Editing a minibinder against a nuclear transport factor 2 family protein

The target was a nuclear transport factor 2 family protein from Ferrovibrio sp.

Target sequence: MSPENAMHAEWECVKVLTHFFNSLDDRRFADLASCMTETGVWVRQGKPLEGRSAILSALAERSSTVSTRHLISNPEVKFRDEVAEVAAVVTIFHHDDGNGTQPAPIAPPRAILRFTAVMTSSGANWQIRQLKSDRLFGH

Starting binder sequence: GEEWRLVSIEISERDLNSNGERIYRIRIEFEAEDGDPDKKIWIIIHIYFRPDGSIRIEILIFEVDARDADDD

Structure prediction before any mutation:
């Protein structure tokens, strides 16, 4: 892959991960599901959610009063064969008092996690084939 | 090291995807032999039967500790 094409693909992969978390935090779950391949697996809360339907079903049970923000930093992208391996440090703010309070009160981050994704491309479009996290800081 | 106990093997056929591929899925679950309910291994195998008669196989392996998960 040429350096110019690799730089563009790297930017696109980072945008997909960013869009995934913005969609989660904004409760735009159809947009989140579109970030995934049809058979993509998101390991969420210790369980493999297999495919868009399973993801949407699990998110339908997500708290309706929770406020979250996933701040992505230090992204790294490695291209291997036909996939992109994407890692980022994610700082997570979380608040849920059951009342949907806005703005959410300021507090220390709930956690800092490392998210790792494997992405595949179809044409110019990148999608997440698998996504999981490891805890770096938090309870 | 850690030892793992087979919990289940689930095999299913999924409906055709948007590309007209028939998909067989094999999900294999292991748990830690020490009884830690938070530690799991999943192996997920997708076998795609393409319309042109070719086969593609995708193997996903997850070693997971639920305590590492995002509480989103």

Every structure and binding outcome described here was computed, and none was measured.

The first candidate carried p.Ala66Leu, in a binder loop where alanine only grazed the target's Gly46. It was expected to be a much weaker binder than the starting design, which remained the current lead. Leucine rested against Gly46, but the binder's Val64 lost the target's Val43, and its Asp68 lost a backbone hydrogen bond to the target's Ser133. The extra bulk may have displaced the neighbouring chain.

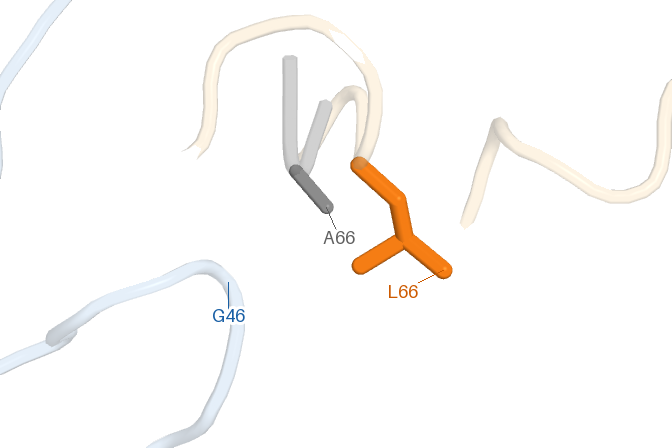
The p.Ala66Leu edit beside target Gly46, with the old side chain in gray, the new one in orange and the target in blue. The close-ups each come from a single predicted structure, whose polar contacts are dashed; some don't hold up in repeat predictions, and the text doesn't count them.

The second candidate combined p.Leu60Phe, p.Val64Ile and p.Asp72Ser. On the binder's fourth strand, Leu60 had touched target Val41 and Gln130, and Val64 had touched target Val43 and Gly46. Asp72, ending the binder's tail, had lain against target Leu24 and formed salt bridges with Arg44 and Arg62. The prediction was for a weaker binder. Both strand positions kept their partners, and Phe60 added target Arg129. Ser72 hydrogen-bonded to target His70 but gave up both salt bridges, a plausible cost, though the edits were not separated.

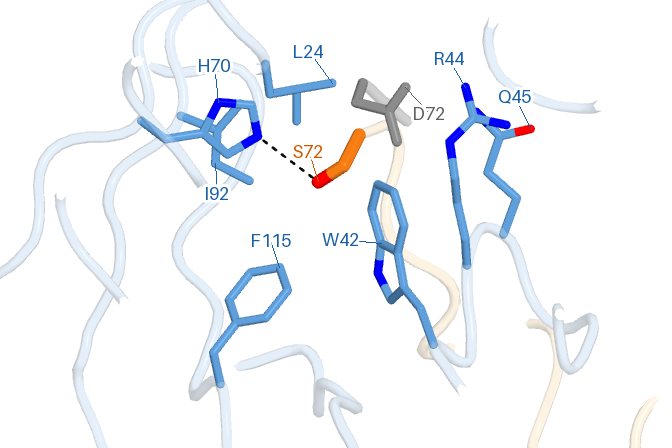
The p.Asp72Ser edit, with target residues including Leu24, Arg44 and His70.

Next came p.Phe62Tyr, p.Val64Ile and p.Ala66Tyr. The binder's Phe62, on the fourth strand, had covered target Val41, Val43 and Gln130, while Val64 and Ala66 sat by target Gly46. This candidate was expected to bind far more weakly than the current lead. It could not be placed on the target with confidence, so there were no contacts to explain the result.

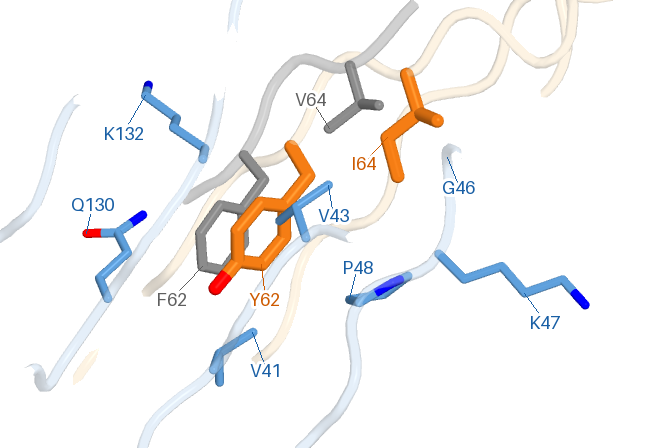
The p.Phe62Tyr and p.Val64Ile edits, with target Val41, Val43, Gly46 and Gln130.

The fourth candidate made one edit on the binder's third strand, p.Tyr48Phe. The tyrosine had leaned on target Thr39 and hydrogen-bonded to it. A stronger binder was predicted, and this became the current lead. Without the hydroxyl, Phe48 hardly reached Thr39, and the salt bridge from binder Glu58 to target Arg129 also disappeared. These losses did not explain the gain, but they suggested that the hydrogen bond was dispensable.

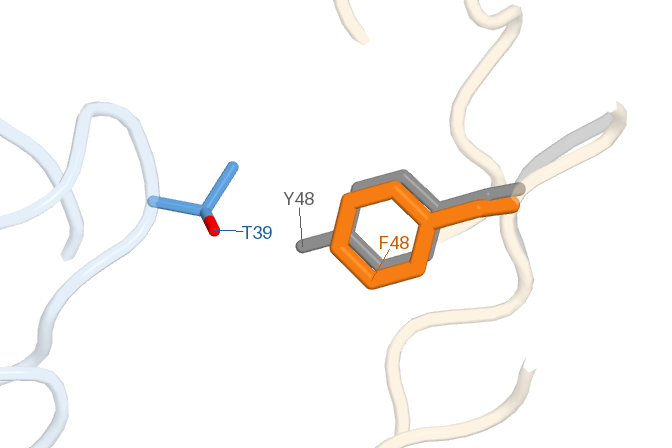
The p.Tyr48Phe edit beside target Thr39.

Onto that design went p.Asn17Thr, p.His46Phe and p.Asp72Val. The binder's loop residue Asn17 had brushed target Glu38, its third-strand His46 had rested on target Thr39, and Asp72 had paired with target Arg44 and Arg62. The result was expected to be a much weaker binder. Thr17 changed little, and Phe46 added target Val41. Val72 lay against target Thr68, His94 and Arg110 with no salt bridges, and binder Asp71 lost its own bridge to Arg110. Disruption of the tail's charge pairing probably contributed.

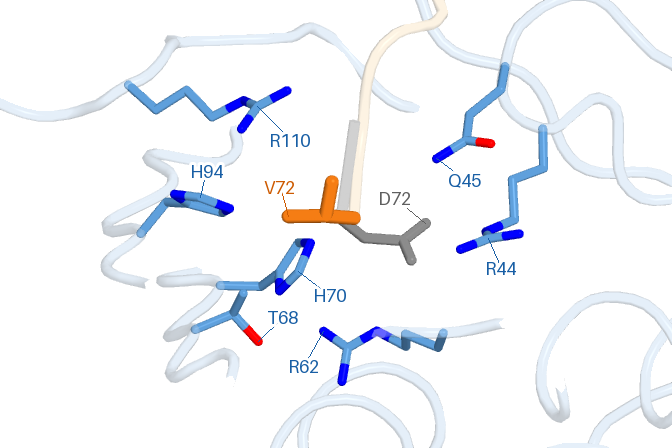
The p.Asp72Val edit among target Arg44, Arg62, Thr68, His94 and Arg110.

The sixth candidate paired p.Val7Lys, on the binder's first strand, with p.Phe49Ile, on its third. Neither original residue had any lasting contact with the target. The pair was expected to make a stronger binder, and both edits joined Phe48 in the current lead. The new residues did not engage the target either, so the contacts offered no explanation. An effect on the binder's own fold was possible, from either edit or both.

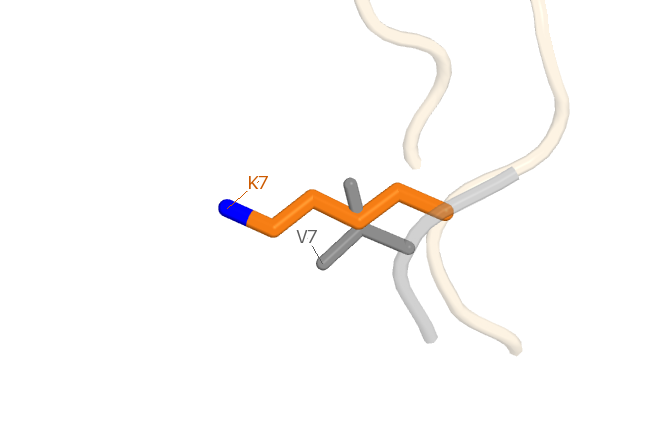
The p.Val7Lys edit, with no target residue near enough to draw.

Then came p.Glu33Ala, at a binder loop position with no consistent target partner. Predicted binding was essentially unchanged, and the edit was not kept. Alanine found no partner either, suggesting that this side chain mattered little to the interface.

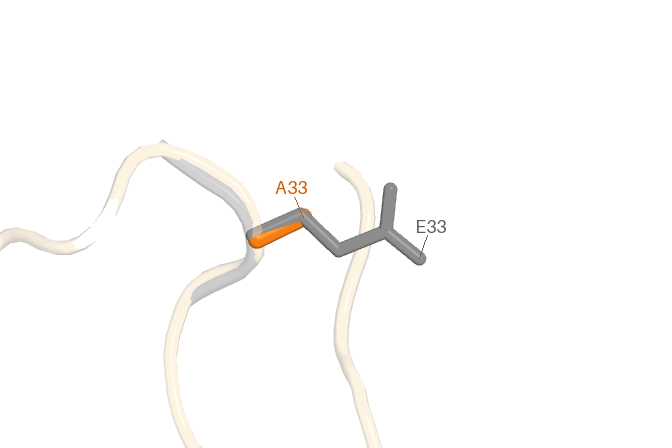
The p.Glu33Ala edit, with no target residue within drawing distance.

The eighth candidate joined p.His46Gln to p.Asp70Leu. Binder His46 had touched target Thr39, while Asp70, in the tail, had hydrogen-bonded to target His70 and nestled against Leu113 and Phe115. A far weaker binder was expected. Gln46 hydrogen-bonded to the backbone of Thr39. Leu70 met target Arg110, Ala111 and Leu113 but lost His70 and Phe115, and binder Asp71 lost its salt bridge. A leucine side chain cannot hydrogen-bond, which may have unsettled the tail, although Gln46 could have shared the blame.

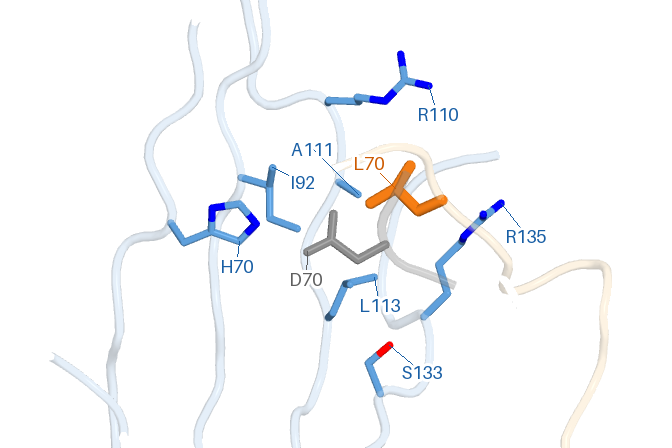
The p.Asp70Leu edit, with target His70, Arg110, Ala111 and Leu113.

The ninth candidate applied p.Asn17Thr, p.His46Phe and p.Asp72Val to the current lead, now carrying Lys7 and Ile49. The old residues had sat, respectively, by target Glu38, on Thr39, and against Leu24, Arg44 and Arg62. Once again the trio was expected to bind much more weakly. Val72 shifted to target His94 and Arg110, the tail's salt bridges vanished, and binder Asp70 lost its hydrogen bond to target His70. The repetition strengthened the suspicion that the tail's contacts depended on one another.

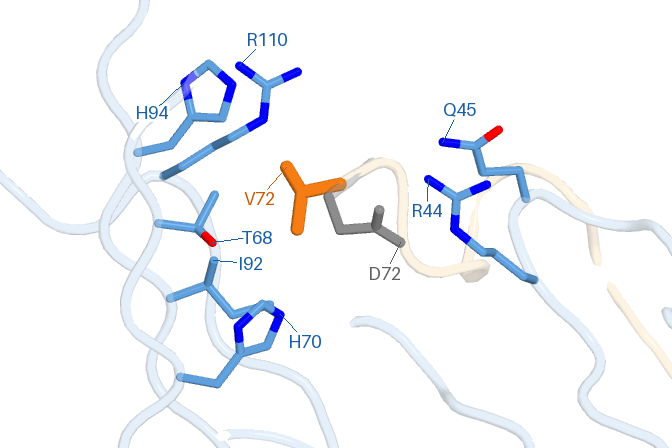
The p.Asp72Val edit, with target Arg44, His70, His94 and Arg110.

The tenth candidate held only p.Asp70Trp, replacing the aspartate that met target His70, Leu113 and Phe115. It was expected to be a weaker binder than the current lead. Tryptophan preserved those contacts, including the hydrogen bond, and added target Ile92, but binder Asp68 lost its backbone bond to target Ser133. The site seemed to prefer a small acidic residue to extra hydrophobic surface, perhaps because target arginines lay nearby.

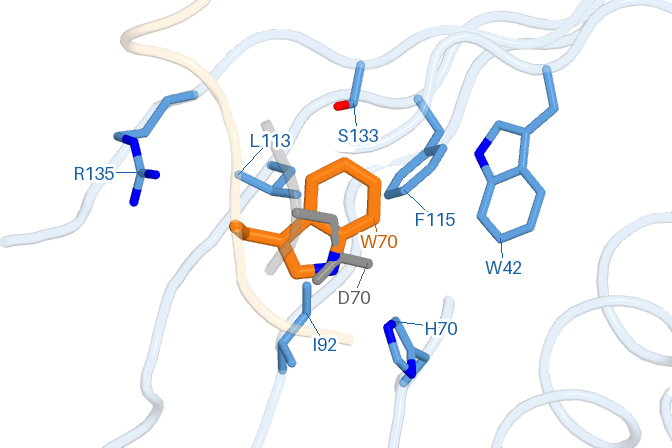
The p.Asp70Trp edit among target His70, Ile92, Leu113 and Phe115.

Next, p.Asp72Val appeared alone, at the tail residue that touched target Leu24 and bridged Arg44 and Arg62. Weaker binding was predicted. Valine settled against target Ile92, His94 and Arg110, and binder Asp70 let go of target His70 and Phe115. With the edit isolated, the likely lesson was that the aspartate's negative charge anchored the tail between the arginines. The drop was smaller than with the trio, suggesting that the edits at binder positions 17 and 46 had between them added a cost.

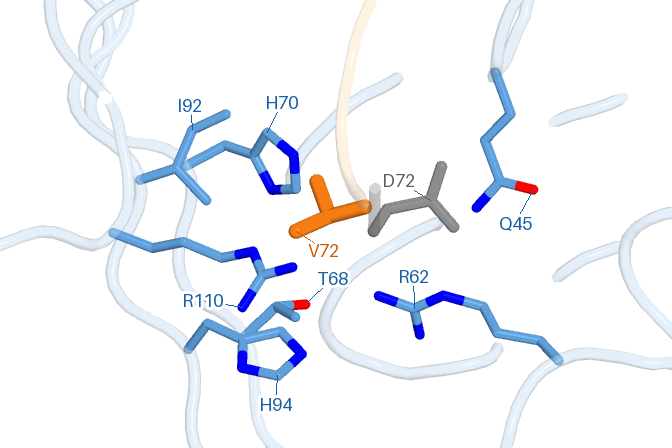
The p.Asp72Val edit, with target Arg62, Ile92, His94 and Arg110.

The twelfth candidate combined p.Asp68Asn and p.Asp70Ser. Binder Asp68 had made a backbone hydrogen bond to target Ser133 and lain against Arg135 and the like-charged Asp134, while binder Asp70 had engaged target His70, Leu113 and Phe115. This design was expected to be a much weaker binder. Both new residues merely skimmed the target. Any relief of repulsion from Asp134 was apparently outweighed by a looser tail.

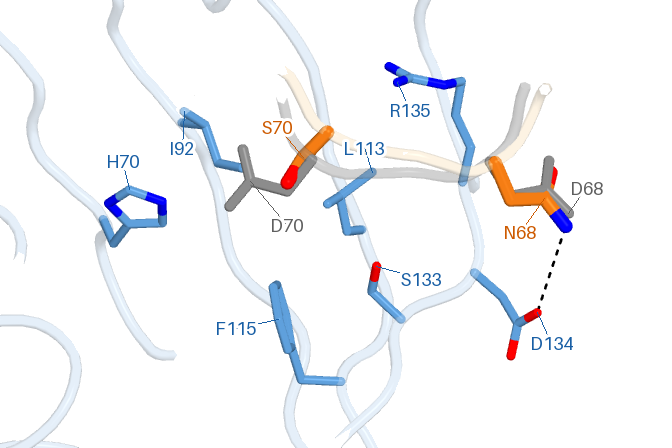
The p.Asp70Ser and p.Asp68Asn edits, with target His70, Ser133, Asp134 and Arg135.

The thirteenth candidate brought p.Ile23Val and p.Glu29Asp on the binder's second strand, and p.Trp42Tyr on its third. Ile23 had just reached target Thr39, Glu29 had no regular partner, and Trp42 had lain over target Gly46 and Pro48. The combination was expected to be a stronger binder, and all three edits entered the current lead. Val23 and Asp29 gained no contacts. Tyr42 stayed on Pro48 and hydrogen-bonded to the backbone of Gly46. Binder Val64 also regained Gly46, and binder Arg14 traded a hydrogen bond to the backbone of target Glu50 for a salt bridge. Tyrosine's ring and hydroxyl plausibly suited this spot, but no candidate isolated their effect.

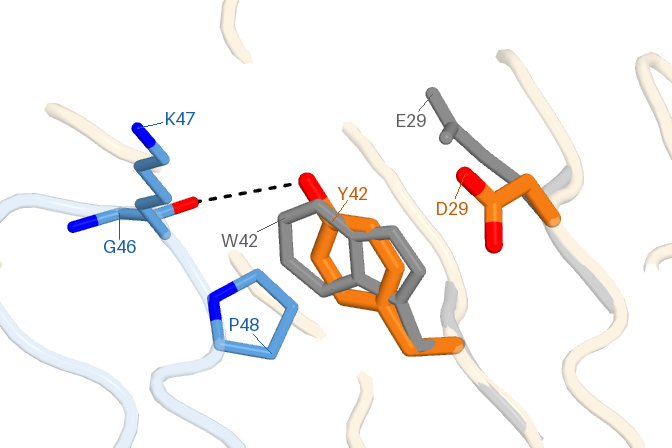
The p.Trp42Tyr and p.Glu29Asp edits, with target Gly46, Lys47 and Pro48.

Then followed p.Arg27Tyr, p.Leu60Val and p.Asp71Glu. The binder's second-strand Arg27 had touched target Pro48 and paired with Glu50, its Leu60 had spanned target Val41 and Gln130, and its Asp71 had paired with target Arg110. Here the expectation was a far weaker binder. Glu71 kept its salt bridge, but Tyr27 only rested on Glu50, and the shorter Val60 no longer reached Val41. Binder Arg14 lost its salt bridge too, and Tyr42 its hydrogen bond. Poorer charge pairing and thinner packing may both have mattered.

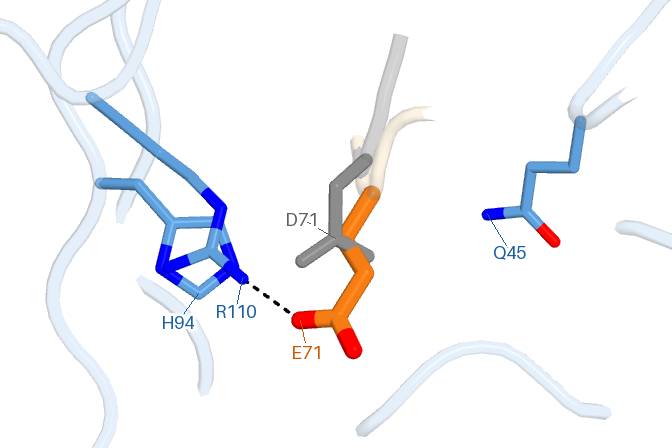
The p.Asp71Glu edit, with target Gln45, His94 and Arg110.

The fifteenth candidate carried p.Ile44Ala, on the binder's third strand, where isoleucine had pressed against target Val41 and Glu50. This edit alone was expected to give a much weaker binder. Alanine lost Val41 and scarcely met Glu50, and binder Arg14 lost its bridge to that glutamate. The larger hydrophobic side chain probably filled a space that a methyl group could not.

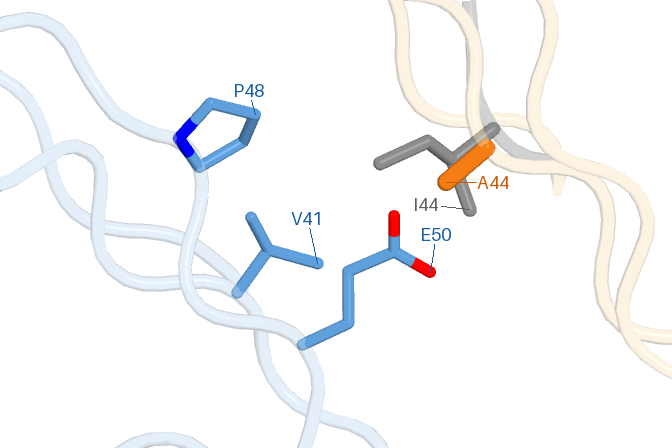
The p.Ile44Ala edit beside target Val41, Pro48 and Glu50.

The sixteenth candidate combined p.Leu60Phe, p.Asp68Asn and p.Asp70Ser. The leucine had touched target Val41 and Gln130, and the two aspartates had held the tail against target Ser133 to Arg135, His70, Leu113 and Phe115. It was expected to bind more weakly than the current lead. Phe60 again added target Arg129, but Asn68 made only glancing contact, and Ser70 turned to the backbone of target Gln45. Loss of the tail's usual contacts was again the likely cost. The penalty was milder than for the two tail edits alone, but the lead had changed, so Phe60 could not be credited.

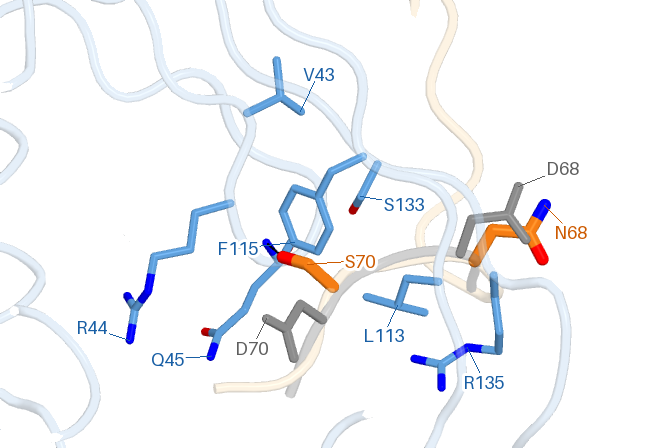
The p.Asp70Ser and p.Asp68Asn edits, with target Gln45, Leu113, Ser133 and Arg135.

The best design overall was therefore the thirteenth candidate, carrying p.Val7Lys, p.Ile23Val, p.Glu29Asp, p.Trp42Tyr, p.Tyr48Phe and p.Phe49Ile. Its interface was modelled with confidence, and it was expected to be a much stronger binder than the starting design.

Final binder sequence: GEEWRLKSIEISERDLNSNGERVYRIRIDFEAEDGDPDKKIYIIIHIFIRPDGSIRIEILIFEVDARDADDD

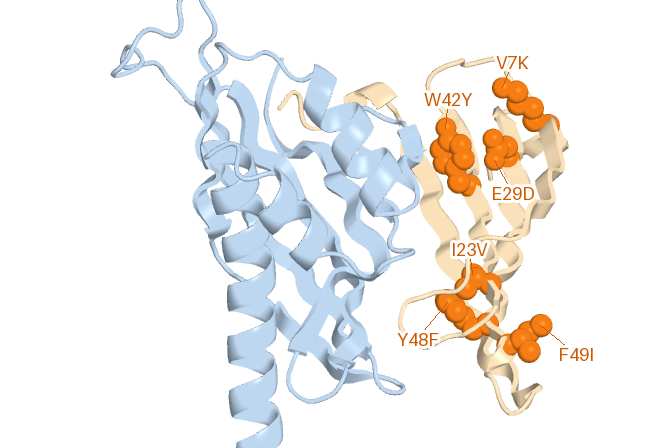
The whole final complex, with the target in pale blue, the binder in pale orange and the side chains that differ from the start as orange spheres.

Taken together, the predictions favored a binder with an acidic tail and a hydrophobic strand face. In the tail, they favored Asp72 against target Arg44 and Arg62, and Asp70 against target His70, both supported by single edits. The best design also kept an acid at position 71 for target Arg110, and Asp68 alongside target Ser133 to Arg135, though these were changed only in combinations.

On the strands, the predictions favored the bulk of Ile44, with Leu60, Phe62 and Val64 retained over the target patch formed by Val41, Val43 and Gln130. Binder Arg14, Arg25 and Arg27 supplied positive charge around target Glu50. Phenylalanine was preferred to tyrosine at binder position 48, while Tyr42, by target Gly46 and Pro48, was favored as part of a group. The changes to avoid, as modelled, were neutralizing the tail's aspartates, trimming Ile44 to alanine and putting a bulky residue in place of Ala66.